A minibinder for Methanopyrus kandleri riboflavin kinase

The target is riboflavin kinase from Methanopyrus kandleri, an enzyme that phosphorylates riboflavin. The site spans several largely nonpolar strands, the N-terminal segment, and neighboring loops and helices that carry glutamates.

Target sequence: MFTGPIVAVGEYVEGLGEGRRYVSIPYYRREIERVIGARPFPGTFNVRVEREERESLRELASSYGYRIEPHGEYGGAWLYPCLVNGRPAWLVFPDLTEHRDQVELISETELRRELNVIHGDMVKIEVWGPSTWKLARRLTCGPSGGR

Starting 94-residue minibinder: MDLKDFLRSMSDRSKEFADRALEILEDESLSDEEKLKEMIKLGEEMVAKGKIPEGKAMHVLYHYYIEASEKHGLGVSFEEAVRRRARRRRRRRR

Structure prediction before any mutation:
Amino acid sequence: MFTGPIVAVGEYVEGLGEGRRYVSIPYYRREIERVIGARPFPGTFNVRVEREERESLRELASSYGYRIEPHGEYGGAWLYPCLVNGRPAWLVFPDLTEHRDQVELISETELRRELNVIHGDMVKIEVWGPSTWKLARRLTCGPSGGR
Amino acid sequence: MDLKDFLRSMSDRSKEFADRALEILEDESLSDEEKLKEMIKLGEEMVAKGKIPEGKAMHVLYHYYIEASEKHGLGVSFEEAVRRRARRRRRRRR
Repeated sequence: MFTGPIVAVGEYVEGLGEGRRYVSIPYYRREIERVIGARPFPGTFNVRVEREERESLRELASSYGYRIEPHGEYGGAWLYPCLVNGRPAWLVFPDLTEHRDQVELISETELRRELNVIHGDMVKIEVWGPSTWKLARRLTCGPSGGR
Repeated sequence: MDLKDFLRSMSDRSKEFADRALEILEDESLSDEEKLKEMIKLGEEMVAKGKIPEGKAMHVLYHYYIEASEKHGLGVSFEEAVRRRARRRRRRRR
């Protein structure tokens, strides 16, 4: 049954290379590749959203998303699939994060170039409800219900 | 790019998945809900066989769900999303 996407809208925020830092770390790169099934572009695409929207998206990702476990000195994260202006991407929510009004996205491709956006441009983020996500996750992560 | 274009652009490694997904999308005897179920079954099969990465199969399902939702009037345009944000901000005025 179709219920439509969950939608957020926000401003693209041009970073100063901050997202390249953790995507370039071998542990995170391997874990991201395992989750998304492809080599990530080395960088993040950041979008400023309302705090309430960020919290709702984080709760969705932590409830239904893919887990990257902490390892050594590196904190963990949650990943959740989305579309940004119709292009495939993944939301990333690190465990050890600041109180930010931003969400970070990763993709196989450089989203800024594909979307042809500059700092401050508004973008639309669409995410699923959990039904399709749960089904695919069950096949790769085993039974639901606490695991 | 629409889902059929994306499927036609897939590499040779994922060609079997892409061809079977196109057959599902083009089957006029299936409802949109039935197509979704068939696409999920196909994704399950092909990921299990190692014929498509799970991330790619997942985004094909996402792409289909969005196209079908729009067809059923459930899509949200960029302009409408911005208007909804503005209304939420007014309801939450300090």

All structures here are predictions, and every effect on binding is a computed judgment of the modelled interface, not a measurement. Each step alters the parent, meaning the best design so far, and is compared with it.

The first step puts glutamine in place of Tyr62, in the binder's fourth helix, and the design outperforms its parent in silico. Glutamine keeps the tyrosine's contacts with target Pro81, Cys82 and Trp128, reaches Val127, and hydrogen bonds to the Trp128 backbone. A slimmer side chain probably lets the helix settle more comfortably here. Gln62 is carried forward.

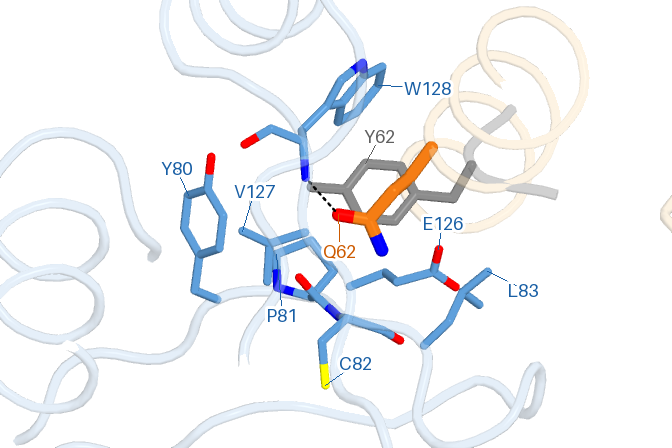
Glutamine (new, orange) in place of binder Tyr62 (old, gray), with target residues including Pro81, Val127 and Trp128 in blue. The close-ups each come from a single predicted structure, whose polar contacts are dashed; the text follows the consensus of the predictions, so the two can differ.

With alanine in place of Tyr65, on the same helix, the binder underperforms in silico. The tyrosine lies against target Phe2, Gly4, Trp128 and Thr132 and hydrogen bonds to Thr3 and the Gly4 backbone, whereas alanine reaches only Trp128. The large ring and its hydroxyl appear to hold the target's N-terminal segment, and Tyr65 stays.

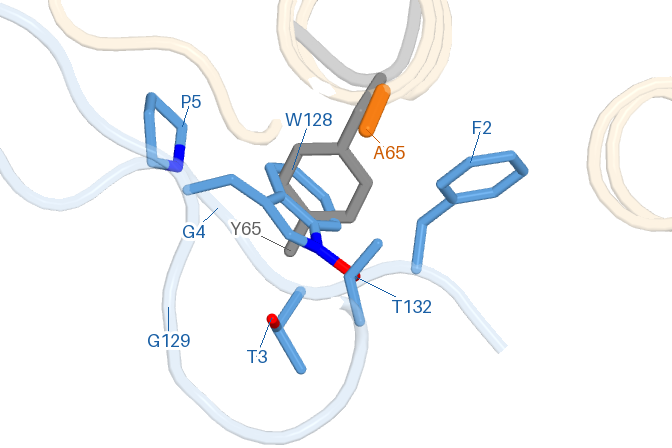
Alanine in place of binder Tyr65, near target Phe2, Thr3, Gly4 and Trp128.

The next step puts leucine in place of Glu33, phenylalanine in place of Ile40, tyrosine in place of His59 and alanine in place of Leu74. The set underperforms in silico and is dropped. Tyr59 lacks the histidine's hydrogen bonds to target Ala89 and Trp90, and Ala74 loses target Gly4. In the third helix, Leu33 trades a hydrogen bond for nonpolar contacts, while Phe40 shifts toward target Trp133. Any of these changes could be responsible.

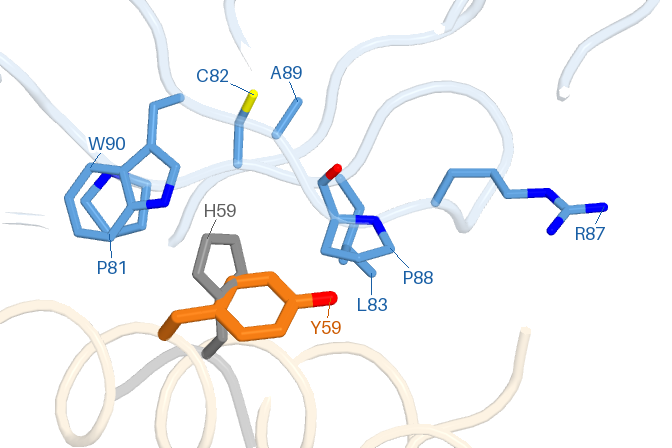
Tyrosine in place of binder His59, near target Pro81, Pro88 and Trp90.

Serine in place of Gln62, with leucine in place of Phe78, outperforms the parent in silico. Serine touches only target Trp128, while Leu78, in the fifth helix, keeps target Met122 and Val123 and adds Lys124. Leucine may fit that strand better than a rigid ring does, although the two effects cannot be separated. Both substitutions are kept.

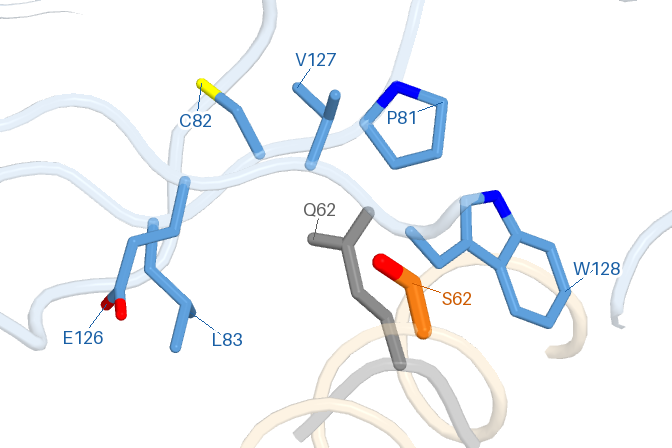
Serine in place of binder Gln62, near target Pro81, Val127 and Trp128.

Arginine in place of Lys37, aspartate in place of Glu44, methionine in place of His59 and glutamine in place of Ser62 together slightly outperform the parent in silico. Met59 gives up the histidine's hydrogen bonds but lies across target Pro81, Pro88, Ala89 and Trp90, a nonpolar patch that plausibly suits it. Gln62 hydrogen bonds to the target backbone at Pro81 and Trp128. The contact at binder position 44 moves from target Leu139 to Thr140, and position 37 still has no stable partner. All four enter the parent, with no single one credited.

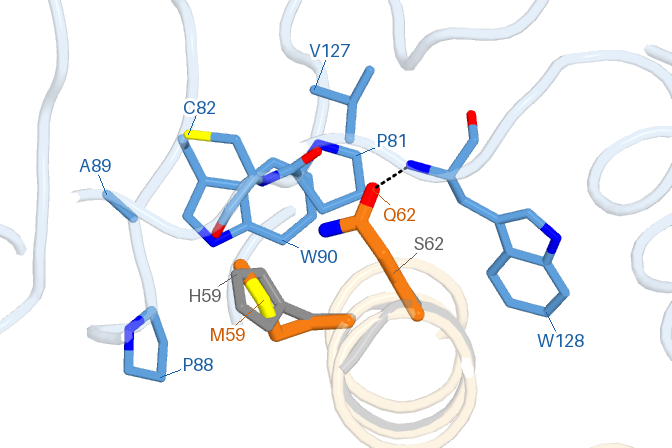
Methionine in place of binder His59 and glutamine in place of Ser62, near target Pro81, Trp90 and Trp128.

Isoleucine in place of Met59, paired with lysine in place of Arg92, roughly matches the parent in silico. Isoleucine loses target Ala89 and Trp90, and lysine keeps the salt bridge to target Glu52 but not to Glu50. New contacts elsewhere, including binder Val47 against target Thr140, may compensate. The parent is unchanged.

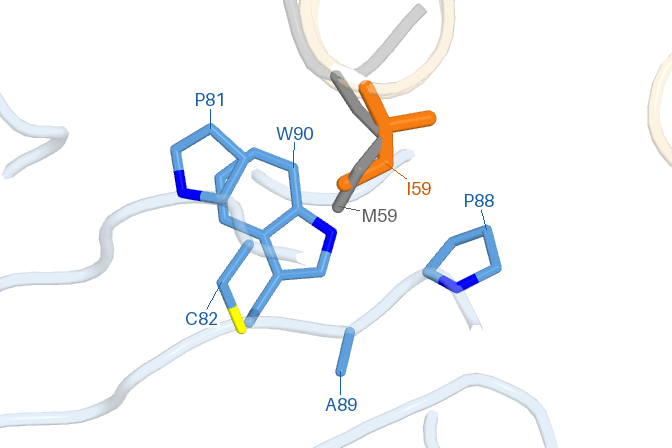
Isoleucine in place of binder Met59, near target Pro81, Pro88 and Trp90.

Another step combines tyrosine in place of Gly55, isoleucine in place of Leu74, tyrosine in place of Val82 and lysine in place of Arg92. It underperforms severely in silico and is discarded. No reliable binding arrangement emerges, so there are no new contacts to interpret. In the parent, Gly55 of the fourth helix grazes target Val35, Tyr66 and Trp90, so crowding by a bulky ring is one possibility.

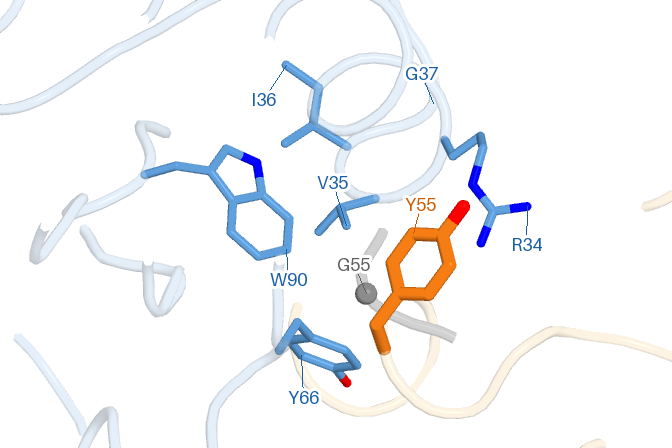
Tyrosine in place of binder Gly55, with target Val35, Tyr66 and Trp90.

Arginine in place of Lys56, early in the fourth helix, outperforms the parent by a small margin in silico and is retained. Both residues form a salt bridge with target Glu108, but arginine loses the lysine's contacts with target Ile36 and Gly37. Its guanidinium group may pair better with the carboxylate, though the contacts alone do not explain the gain.

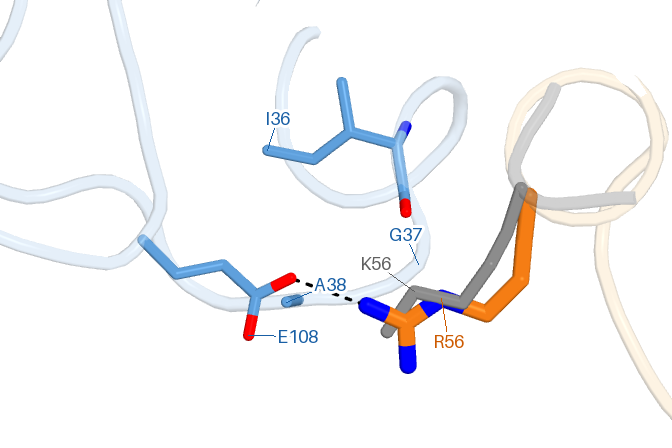
Arginine in place of binder Lys56, near target Gly37 and Glu108.

Isoleucine in place of Arg37, in the third helix, makes little difference in silico. It meets target Leu139, whereas arginine has no lasting contact. This extra nonpolar contact seems to add little, and Arg37 remains.

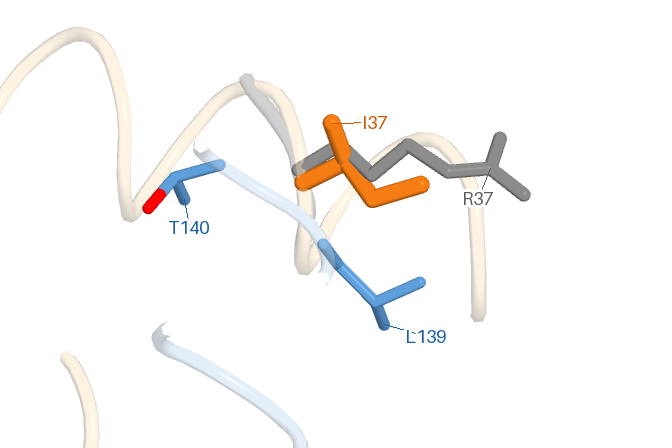
Isoleucine in place of binder Arg37, near target Leu139 and Thr140.

With aspartate in place of Pro53, in the loop before the fourth helix, the design performs about as well as its parent in silico. Aspartate keeps target Gly37 and loses Val35, suggesting that the proline ring is dispensable. The substitution is not adopted.

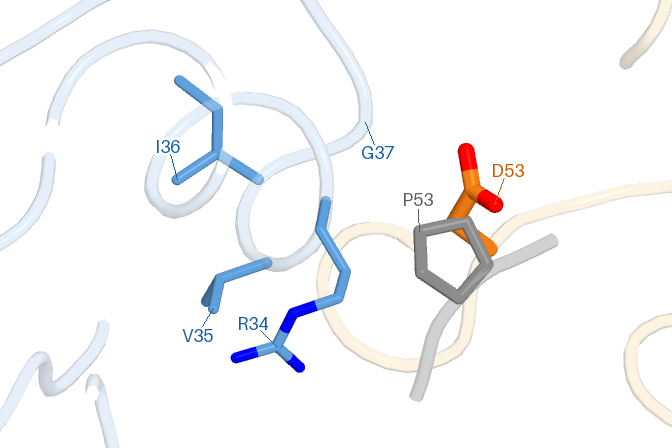
Aspartate in place of binder Pro53, near target Val35 and Gly37.

Tryptophan in place of Leu36, valine in place of Met59, methionine in place of Leu61 and histidine in place of Arg85 give a design that underperforms in silico. Where leucine only brushes target Phe2, Trp36 spreads over Phe2, Trp128, Thr132, Leu135 and Leu139, and Met61 preserves contact with target Trp128. However, Val59 loses target Pro88 and Ala89, and His85 loses the salt bridge to target Glu11. These losses may outweigh the added packing, and the parent stands.

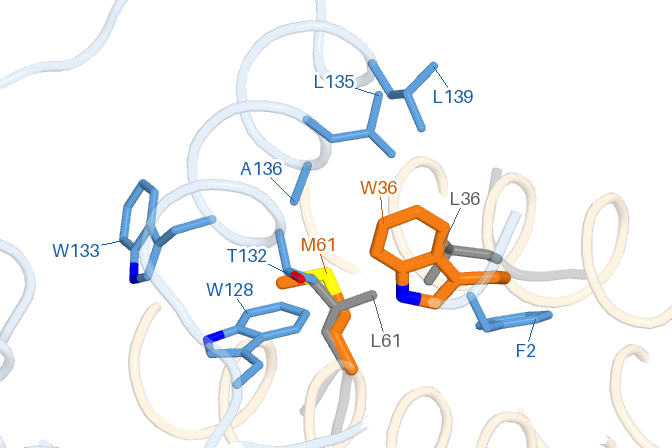
Tryptophan in place of binder Leu36 and methionine in place of Leu61, near target Phe2, Trp128 and Leu135.

Valine in place of Met59 is then paired with lysine in place of Val76, in the loop after the fourth helix. In silico the pair underperforms, and it is set aside. Val59 again falls short of target Pro88 and Ala89. Lys76 keeps the backbone hydrogen bond to target Lys124 but no longer rests against Val7. Either loss of nonpolar contact could matter.

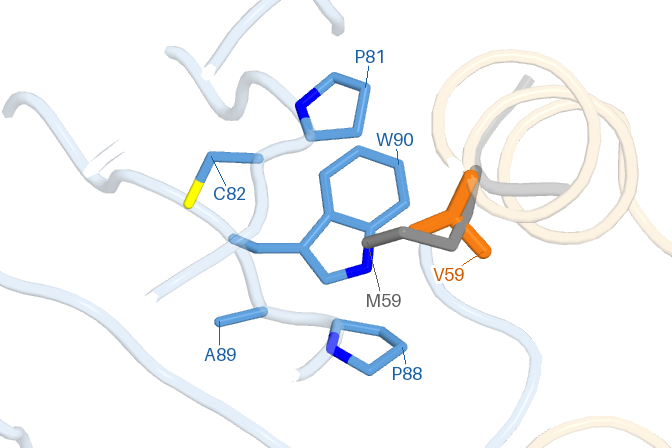
Valine in place of binder Met59, near target Pro81, Pro88, Ala89 and Trp90.

Asparagine in place of binder Met1, serine in place of Gly55, glutamine in place of Met59 and isoleucine in place of Gln62 leave the design about level with its parent in silico. Asn1 releases target Arg87 and Pro88, and Ile62 cannot make glutamine's hydrogen bonds. Gln59 loses the same contacts as valine, so that loss does not always bring a net penalty. Ser55 may compensate by hydrogen bonding to the backbone of target Val35 and touching Tyr66 and Trp90. None is carried forward.

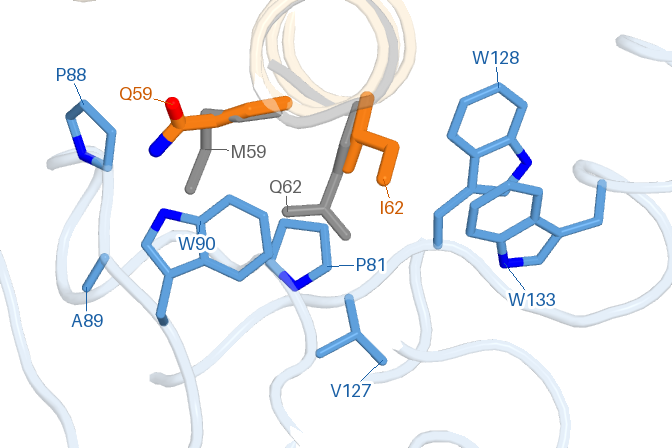
Isoleucine in place of binder Gln62 and glutamine in place of Met59, near target Pro81, Trp90 and Trp128.

With tyrosine in place of Gly55 and lysine in place of Leu74, the binder underperforms by a wide margin in silico, and the parent is kept. Tyr55 contacts target Ile36, Gly37 and Trp90, while binder Glu54 and Met58 lose target Tyr66, as though the ring displaces the helix. Lys74 retains target Thr3 but loses Phe2 and Gly4. Both designs containing Tyr55 also alter Leu74, so the tyrosine cannot be blamed alone.

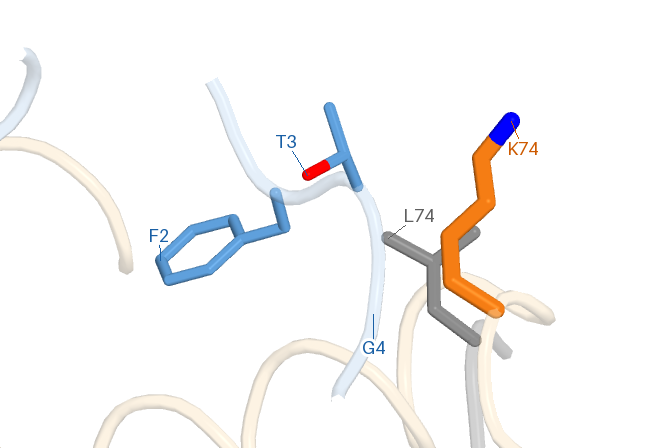
Lysine in place of binder Leu74, near target Phe2, Thr3 and Gly4.

The best design overall is the parent formed when Arg56 is added. It differs from the start by Arg37, Asp44, Arg56, Met59, Gln62 and Leu78, far outperforms it in silico, and has a confidently predicted interface.

Final sequence: MDLKDFLRSMSDRSKEFADRALEILEDESLSDEEKLREMIKLGDEMVAKGKIPEGRAMMVLQHYYIEASEKHGLGVSLEEAVRRRARRRRRRRR

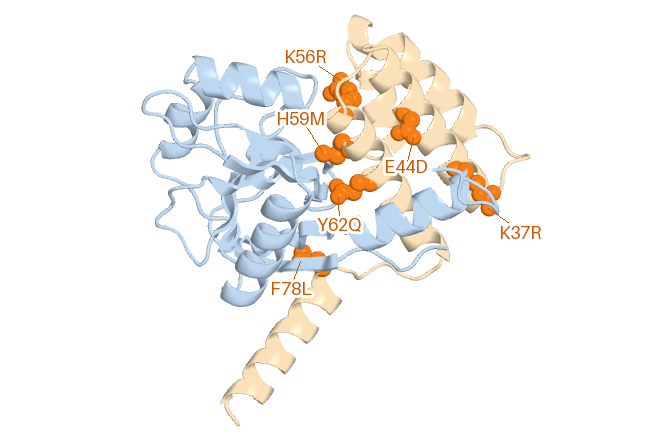
The final complex, with the target pale blue, the binder pale orange and side chains that differ from the start as orange spheres.

The predictions favor an interface carried by the binder's fourth helix. Single substitutions support tyrosine at 65 against the target's N-terminal segment, glutamine over tyrosine at 62 beside target Trp128 and, slightly, arginine at 56 opposite target Glu108. Combined substitutions suggest, less firmly, methionine at 59 over the target's Pro88 and Trp90 patch, leucine at 74 and 78, valine at 76, and fifth-helix arginines such as Arg85 facing target glutamates. Extra nonpolar contact from the third helix brings no evident predicted benefit. The predictions disfavor trimming position 65 to alanine and, in the combinations tried, valine or tyrosine at 59, lysine at 74 or 76, and above all a bulky ring at 55 together with replacement of Leu74.